# Designing a minibinder against a PTS EIIB protein

The target is a phosphotransferase system (PTS) EIIB protein from Actinomycetes.

Target sequence: MSLAQELLAAVGGRENVASLTRCWARLRFELHDTDLVDEAAVAAQDQVAIAVHQRGQYQIALRSGLLETFDELTVLLRR

Starting minibinder: MSKAEKKAAIIKAVKEIAKNDDEAKLFAVMLEQAVDNEDDEEVYEEIKEEAKTSGNKTEKEILMKFFEIFED

Predicted structure:
Amino acid sequence: MSLAQELLAAVGGRENVASLTRCWARLRFELHDTDLVDEAAVAAQDQVAIAVHQRGQYQIALRSGLLETFDELTVLLRR
Amino acid sequence: MSKAEKKAAIIKAVKEIAKNDDEAKLFAVMLEQAVDNEDDEEVYEEIKEEAKTSGNKTEKEILMKFFEIFED
Repeated sequence: MSLAQELLAAVGGRENVASLTRCWARLRFELHDTDLVDEAAVAAQDQVAIAVHQRGQYQIALRSGLLETFDELTVLLRR
Repeated sequence: MSKAEKKAAIIKAVKEIAKNDDEAKLFAVMLEQAVDNEDDEEVYEEIKEEAKTSGNKTEKEILMKFFEIFED
């Protein structure tokens, strides 16, 4: 599975994602239920530098590959 | 300043401004990547846009401090 697929599953799947945005280094998930996040699964990804709950969002900073991961997540979320 | 010196200054500034440890760690990672990509005009413009549009006072202050470090 790709990083995008792994992260989407870890945050509770497409149905749990209210919105997704990004900046140059982080993904910002607005989730319907933050309790569904599998924090260990997120932390297990080598490309994840840190993930935090902040400002009503679950924010994940990636070491690399942010644009590719965001683009794939956007495709997965439209399905 | 070297990239290492810029990163050290950014980490110090983030720790002084951030409201909690999670915020400090998050911005340290994000801004260290910005230093590594300092020649990338698109990354630089994204940081500027984030500073302008952030509705959060702490984020804005951190990003403005980043620009102070780069202009010196």

All structures and binding outcomes here are computed, and none comes from an experiment.

Round 1. N20E and M30T together rank far lower than the starting design. The binder's Asn20, in a loop, only grazes the target's Gln54, while Met30 in helix 2 lies against the target's Trp24, Ala25 and Arg26. Threonine may be too short to cover that surface, but the variant has no reliable pose, and neither substitution is tested alone.

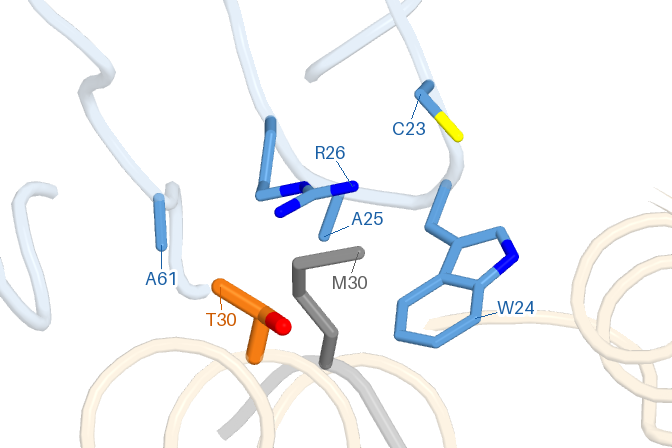
M30T near the target's Trp24, Ala25 and Arg26, with the old side chain gray, the new one orange and target residues blue. These views use one predicted model apiece and draw its polar contacts as dashes; the description keeps to bonds found in a majority of the models.

Round 2. With I47K and E59W, predicted binding is sharply reduced. The binder's Ile47 in helix 3 rests on the target's Trp24, and Glu59 in helix 4 forms salt bridges with the target's Arg26 and Arg55. Adding charge to a greasy contact and removing it beside arginines could both be costly. No dependable pose emerges.

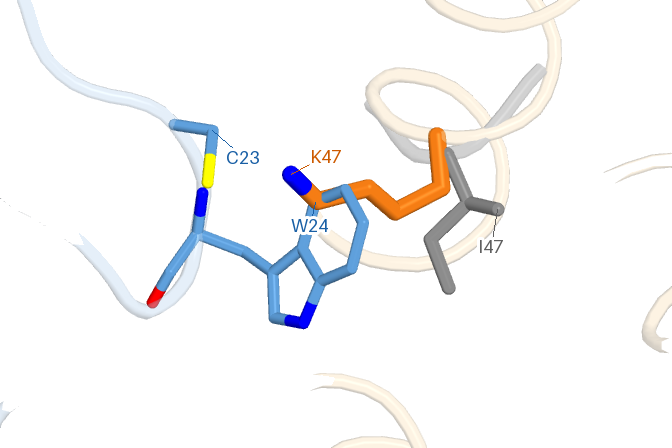
I47K, laid onto the earlier design's pose, beside the target's Cys23 and Trp24.

Round 3. M30I ranks lower. Isoleucine still touches the target's Trp24 and Arg26, but loses methionine's contact with Ala25 and its backbone hydrogen bond to Trp24. The binder's Glu46 also loses a hydrogen bond to that tryptophan's backbone. Being hydrophobic seems insufficient here, and methionine's flexible, unbranched shape probably matters.

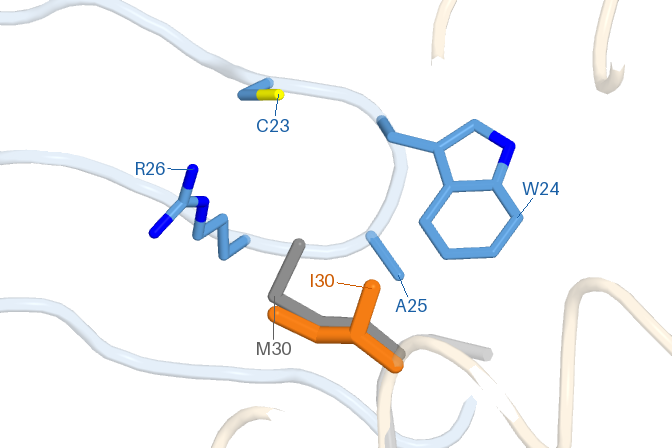
M30I with the target's Trp24, Ala25 and Arg26.

Round 4. Predicted binding is reduced by M30E and Q33M, both in helix 2. The binder's Glu30 gains a salt bridge to the target's Arg26 but leaves Ala25. Met33 trades a hydrogen bond to the backbone of the target's Leu62 for packing on Leu62 and Arg63. The binder's Leu31 and Glu50 also come off the target's Trp24, which may outweigh the gains.

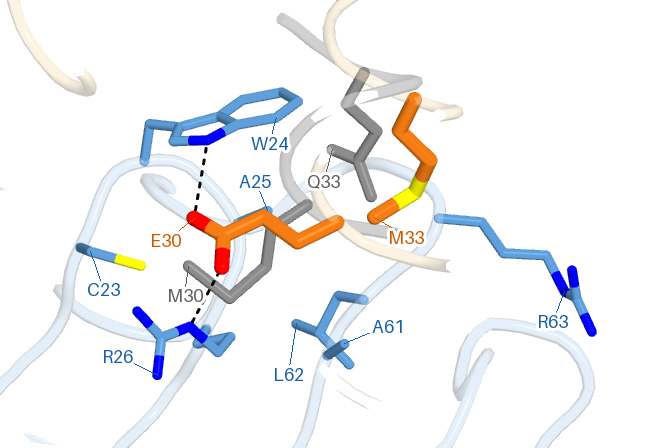
M30E and Q33M with the target's Trp24, Arg26, Leu62 and Arg63.

Round 5. The pair D22L and E50F ranks far lower. The binder's Asp22 in helix 2 touches the target's Val52, while Glu50 in helix 3 lies on the target's Trp24 and pairs with its Arg26 and Arg28. Phenylalanine cannot form those salt bridges, though without a trustworthy pose the cause stays uncertain.

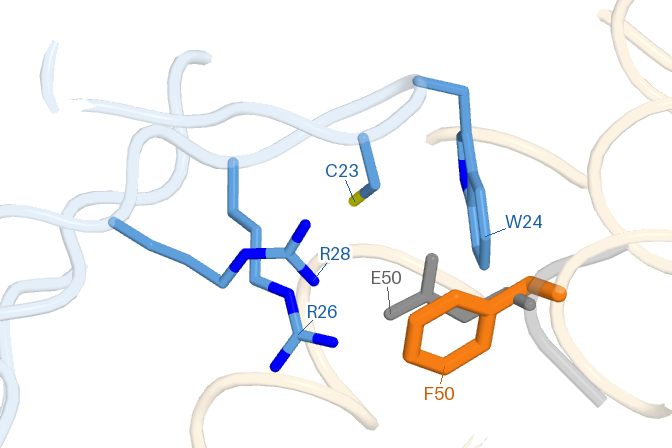
E50F, laid onto the earlier design's pose, near the target's Trp24, Arg26 and Arg28.

Round 6. D22N ranks higher and becomes the best design so far. Asparagine keeps the contact with the target's Val52 and adds a hydrogen bond to the backbone of its His53. Unlike aspartate, an amide can donate as well as accept hydrogen bonds, which plausibly suits this strand. The binder's Asn20 also bonds to the target's Gln54, although Met30 loses its backbone bond.

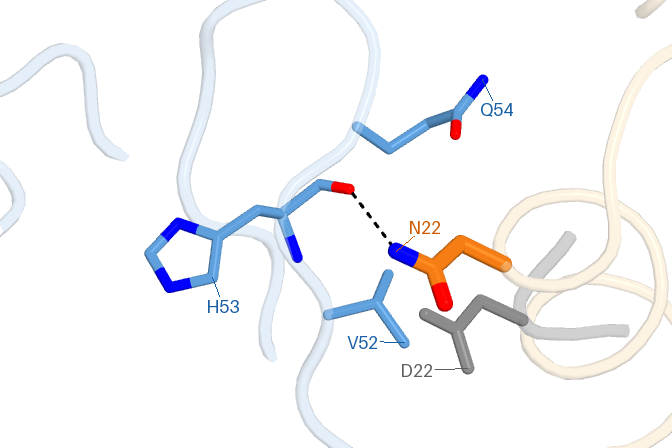
D22N beside the target's Val52, His53 and Gln54.

Round 7. M30E and S54T leave predicted binding greatly reduced. The binder's Glu30 again pairs with the target's Arg26 and loses Ala25. In a binder loop, Thr54 hydrogen-bonds to the target's Arg55, where serine had no lasting contact. Meanwhile, the binder's Asn22 loses its bond to the target's His53, so the new polar contacts may come at the price of a poorer overall fit.

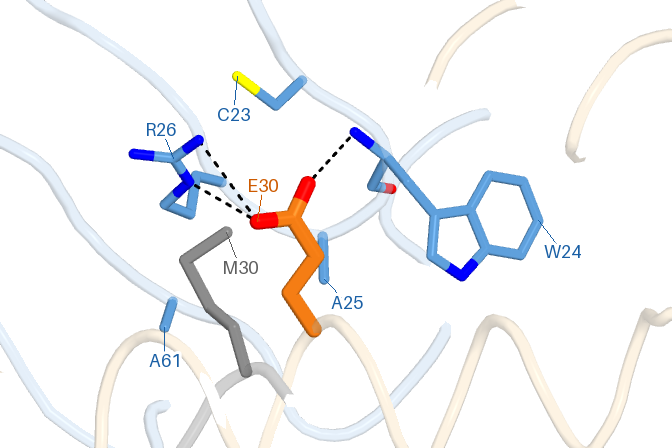
M30E with the target's Trp24, Ala25 and Arg26.

Round 8. On its own, N56V ranks far lower. The binder's Asn56, in the loop before helix 4, lies against the target's Arg55 and hydrogen-bonds to it. Valine holds no steady contact, and the binder's Asn20 loses its bond to the target's Gln54. The likely lesson is that Arg55 needs a partner with a side-chain oxygen.

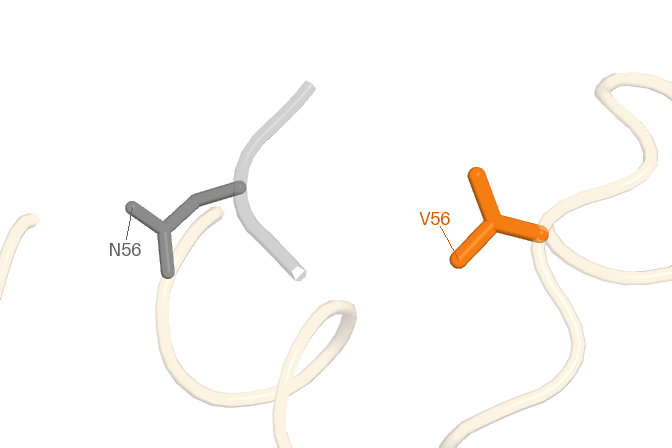
N56V, with the old binder laid onto the new pose and no target residue close enough to draw.

Round 9. Predicted binding is reduced with V43I and E50G, both in helix 3. The binder's Val43 only brushes the target's Trp24 at this stage, and isoleucine makes no stable contact. Glycine gives up all that Glu50 did at the target's Trp24, Arg26 and Arg28, and tends to loosen helices. It is the likelier cause, though it is not isolated.

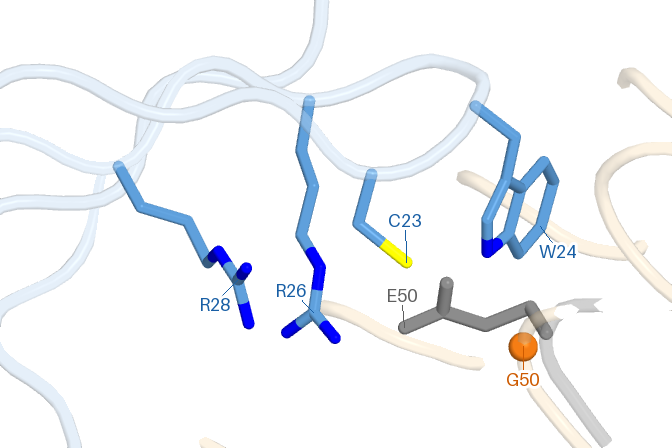
E50G near the target's Trp24, Arg26 and Arg28.

Round 10. V29L ranks far lower. The binder's Val29 in helix 2 sits against the target's Ile50, and with leucine the complex has no credible pose. Both side chains are hydrophobic, so the longer one may simply not fit against this strand.

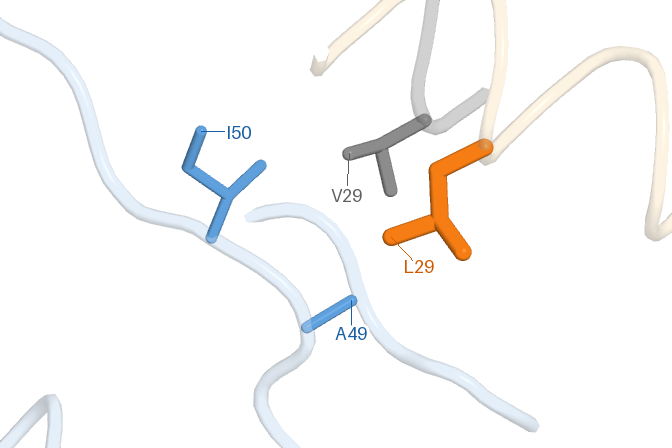
V29L beside the target's Ala49 and Ile50.

Round 11. With I47F alone, predicted binding is heavily reduced. Stacking a ring on the target's Trp24 might sound attractive, yet the binder no longer settles into a reliable pose. The space that its Ile47 fills beside the tryptophan is perhaps too tight for phenylalanine.

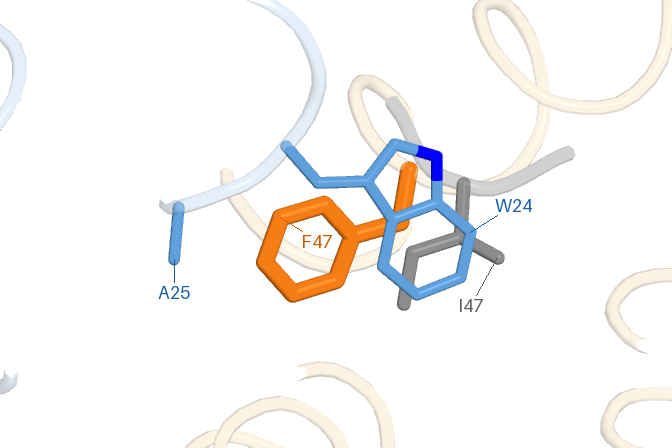
I47F next to the target's Trp24 and Ala25.

Round 12. E23Q and Q33M, both in helix 2, improve predicted binding and are carried forward. The binder's Gln23 rests against the target's Gln54, giving up glutamate's salt bridge to Arg55. Met33 replaces the hydrogen bond to the target's Leu62 with packing on Ala49 and Leu62, a nonpolar patch that should suit it. Q33M also appeared in round 4, which points toward M30E as the trouble there, but here the credit belongs to the pair.

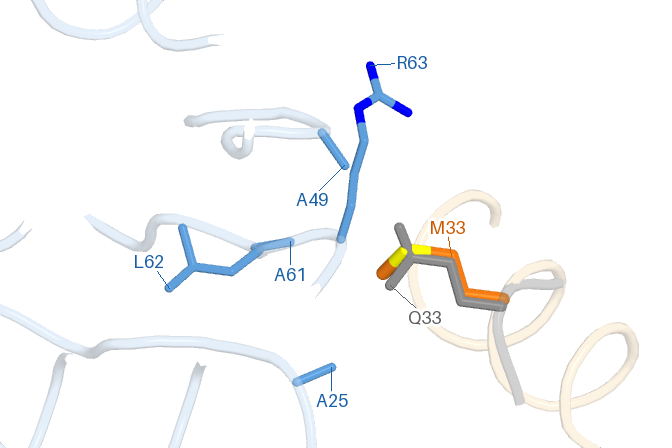
Q33M with the target's Ala49, Leu62 and Arg63.

Round 13. E46K with I47T ranks far lower. The binder's Glu46 in helix 3 pairs with the target's Arg22 and touches its Trp24. Lysine does neither, and may be repelled by the arginine. Thr47 still reaches the tryptophan, but has less nonpolar surface than isoleucine. The binder's Glu50 also loses its salt bridge to the target's Arg28.

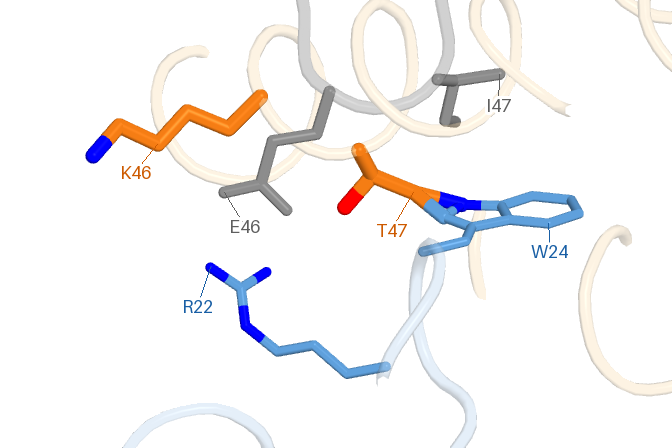
E46K and I47T near the target's Arg22 and Trp24.

Round 14. Together, K19E, D21E and N56D rank higher, giving a new best design so far. The binder's loop residues Glu19 and Asp56 each form a salt bridge with the target's Arg55, where Lys19 had no steady contact and Asn56 was only packing. Position 21 in helix 2 stays off the target, and the binder's Glu59 lets go of Arg55. Placing acids around this arginine probably helps, though no substitution can be credited individually.

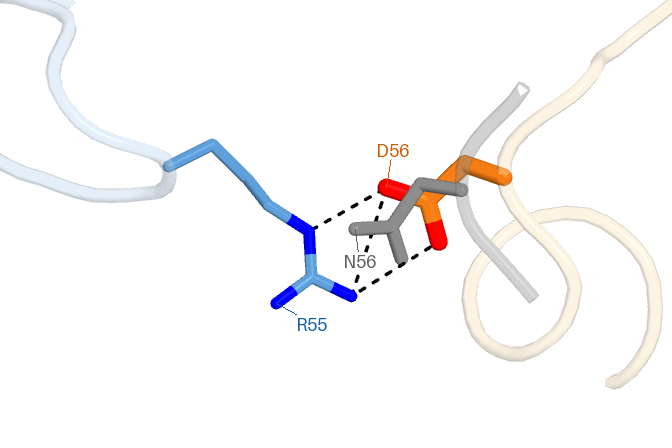
N56D beside the target's Arg55.

Round 15. Predicted binding is reduced by E46I. Isoleucine keeps the contact with the target's Trp24 but cannot pair with its Arg22, and the binder's Glu50 again parts from the target's Arg28. This single substitution suggests that the acid at position 46 contributes something packing cannot replace.

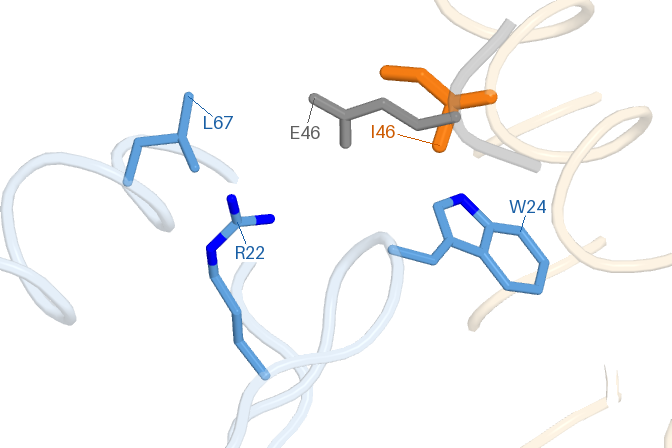
E46I with the target's Arg22 and Trp24.

Round 16. The combination F27L, V29T and V43L ranks lower. In the binder's helix 2, Leu27 keeps little of phenylalanine's contact with the target's Arg26, while Thr29 touches the target's Ala49 as well as Ile50. Leu43 in helix 3 meets the target's Trp24, as valine did. The binder's Gln23, Leu26 and Glu59 all leave the target's Gln54, but the contacts do not reveal which substitution is responsible.

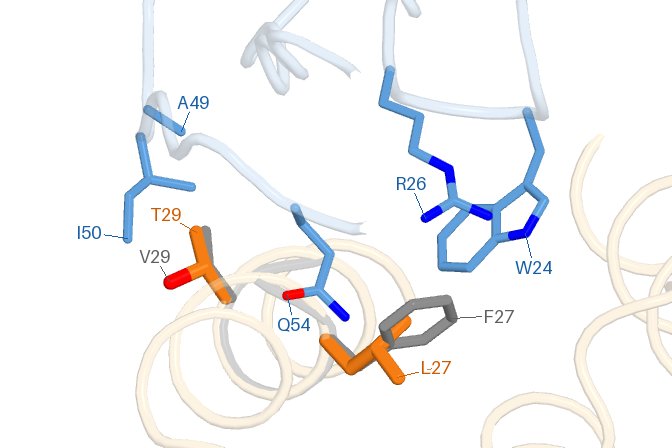
V29T and F27L with the target's Arg26, Ala49 and Ile50.

Round 17. E46L, E59Q and L63R greatly reduce predicted binding. The binder's Leu46 packs against the target's Trp24, Leu66 and Leu67, but the salt bridge to Arg22 is gone. In helix 4, Gln59 loses glutamate's links to the target's Arg26 and Gln54, and Arg63 abandons leucine's contact with the target's Trp24. All three make the binder more positive, which probably suits this arginine-rich surface poorly.

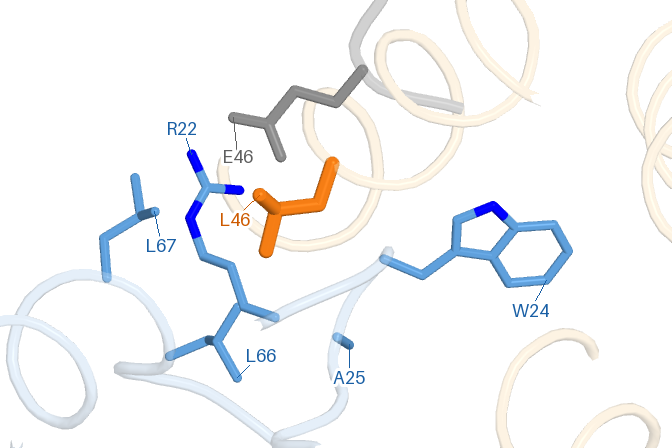
E46L near the target's Arg22, Trp24, Leu66 and Leu67.

Round 18. The variant with E19F, E46S and E59D ranks far lower. The binder's Phe19 touches the target's Arg55 and Ser46 touches its Trp24, but their salt bridges to Arg55 and Arg22 vanish. The shorter Asp59 still pairs with the target's Arg26 while losing the hydrogen bond to Gln54. Lost charge and lost reach may both contribute.

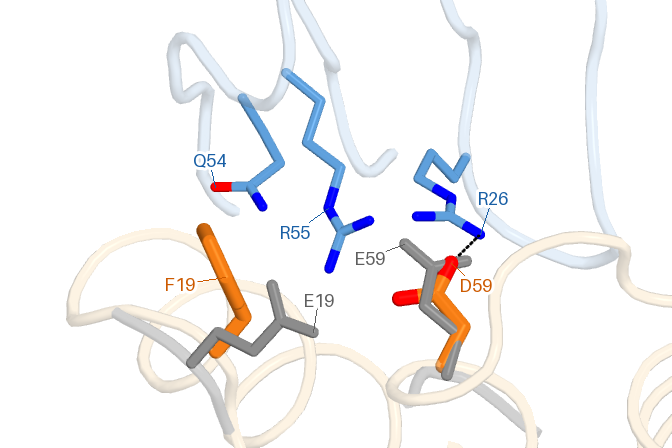
E59D and E19F with the target's Arg26, Gln54 and Arg55.

Round 19. With T58A and L63F in helix 4, predicted binding is much reduced. The binder's Ala58 loses threonine's marginal contact with the target's Arg55, and Phe63 meets the target's Cys23 instead of Trp24. The binder's Leu31 also leaves that tryptophan, and Glu19 loses its salt bridge. The bulky ring may be disturbing the fit, though it is not tested alone.

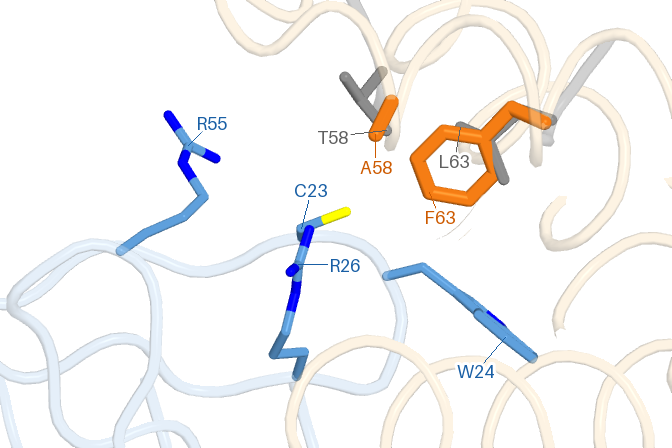
L63F and T58A with the target's Cys23, Trp24 and Arg55.

The best design overall comes from round 14 and carries K19E, D21E, D22N, E23Q, Q33M and N56D. It ranks far higher than the starting design, and its interface is predicted with confidence.

Final sequence: MSKAEKKAAIIKAVKEIAENENQAKLFAVMLEMAVDNEDDEEVYEEIKEEAKTSGDKTEKEILMKFFEIFED

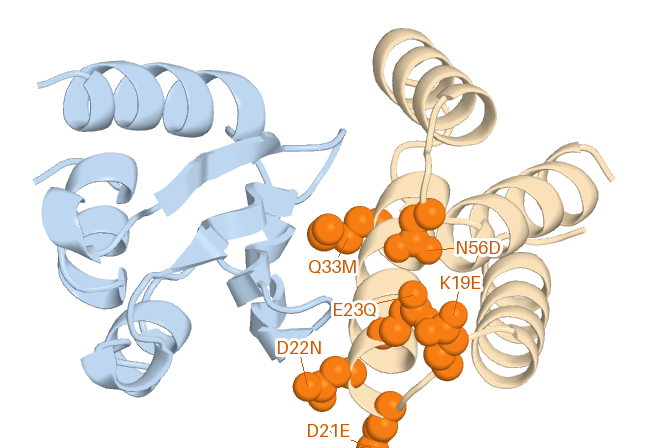
The final complex, with the target pale blue, the binder pale orange and side chains that differ from the start as orange spheres.

The predictions favor a binder that surrounds the target's Trp24 with well-fitted nonpolar side chains: Met30, Leu31, Val43, Ile47 and Leu63. Shape appears to matter as much as greasiness, since isoleucine at 30 and phenylalanine at 47 each rank lower on their own.

They also favor acids facing the target's arginines. The binder's Glu46 pairs with Arg22, Glu50 with Arg26 and Arg28, Glu59 with Arg26, and both Glu19 and Asp56 with Arg55. Along the target's strands, the preferred binder residues are an asparagine at 22 for the His53 backbone, Gln23 against Gln54, Leu26 on Val52, Phe27 on Arg26, a compact Val29 on Ile50, and Met33 over Ala49 and Leu62. Several of these are supported only by combined substitutions or by their modelled contacts.

The changes to avoid, by these predictions, are replacing Met30, adding bulk at binder positions 29 and 47, putting aromatic or positive side chains close around the target's Trp24, and removing the acidic or polar partners of its arginines.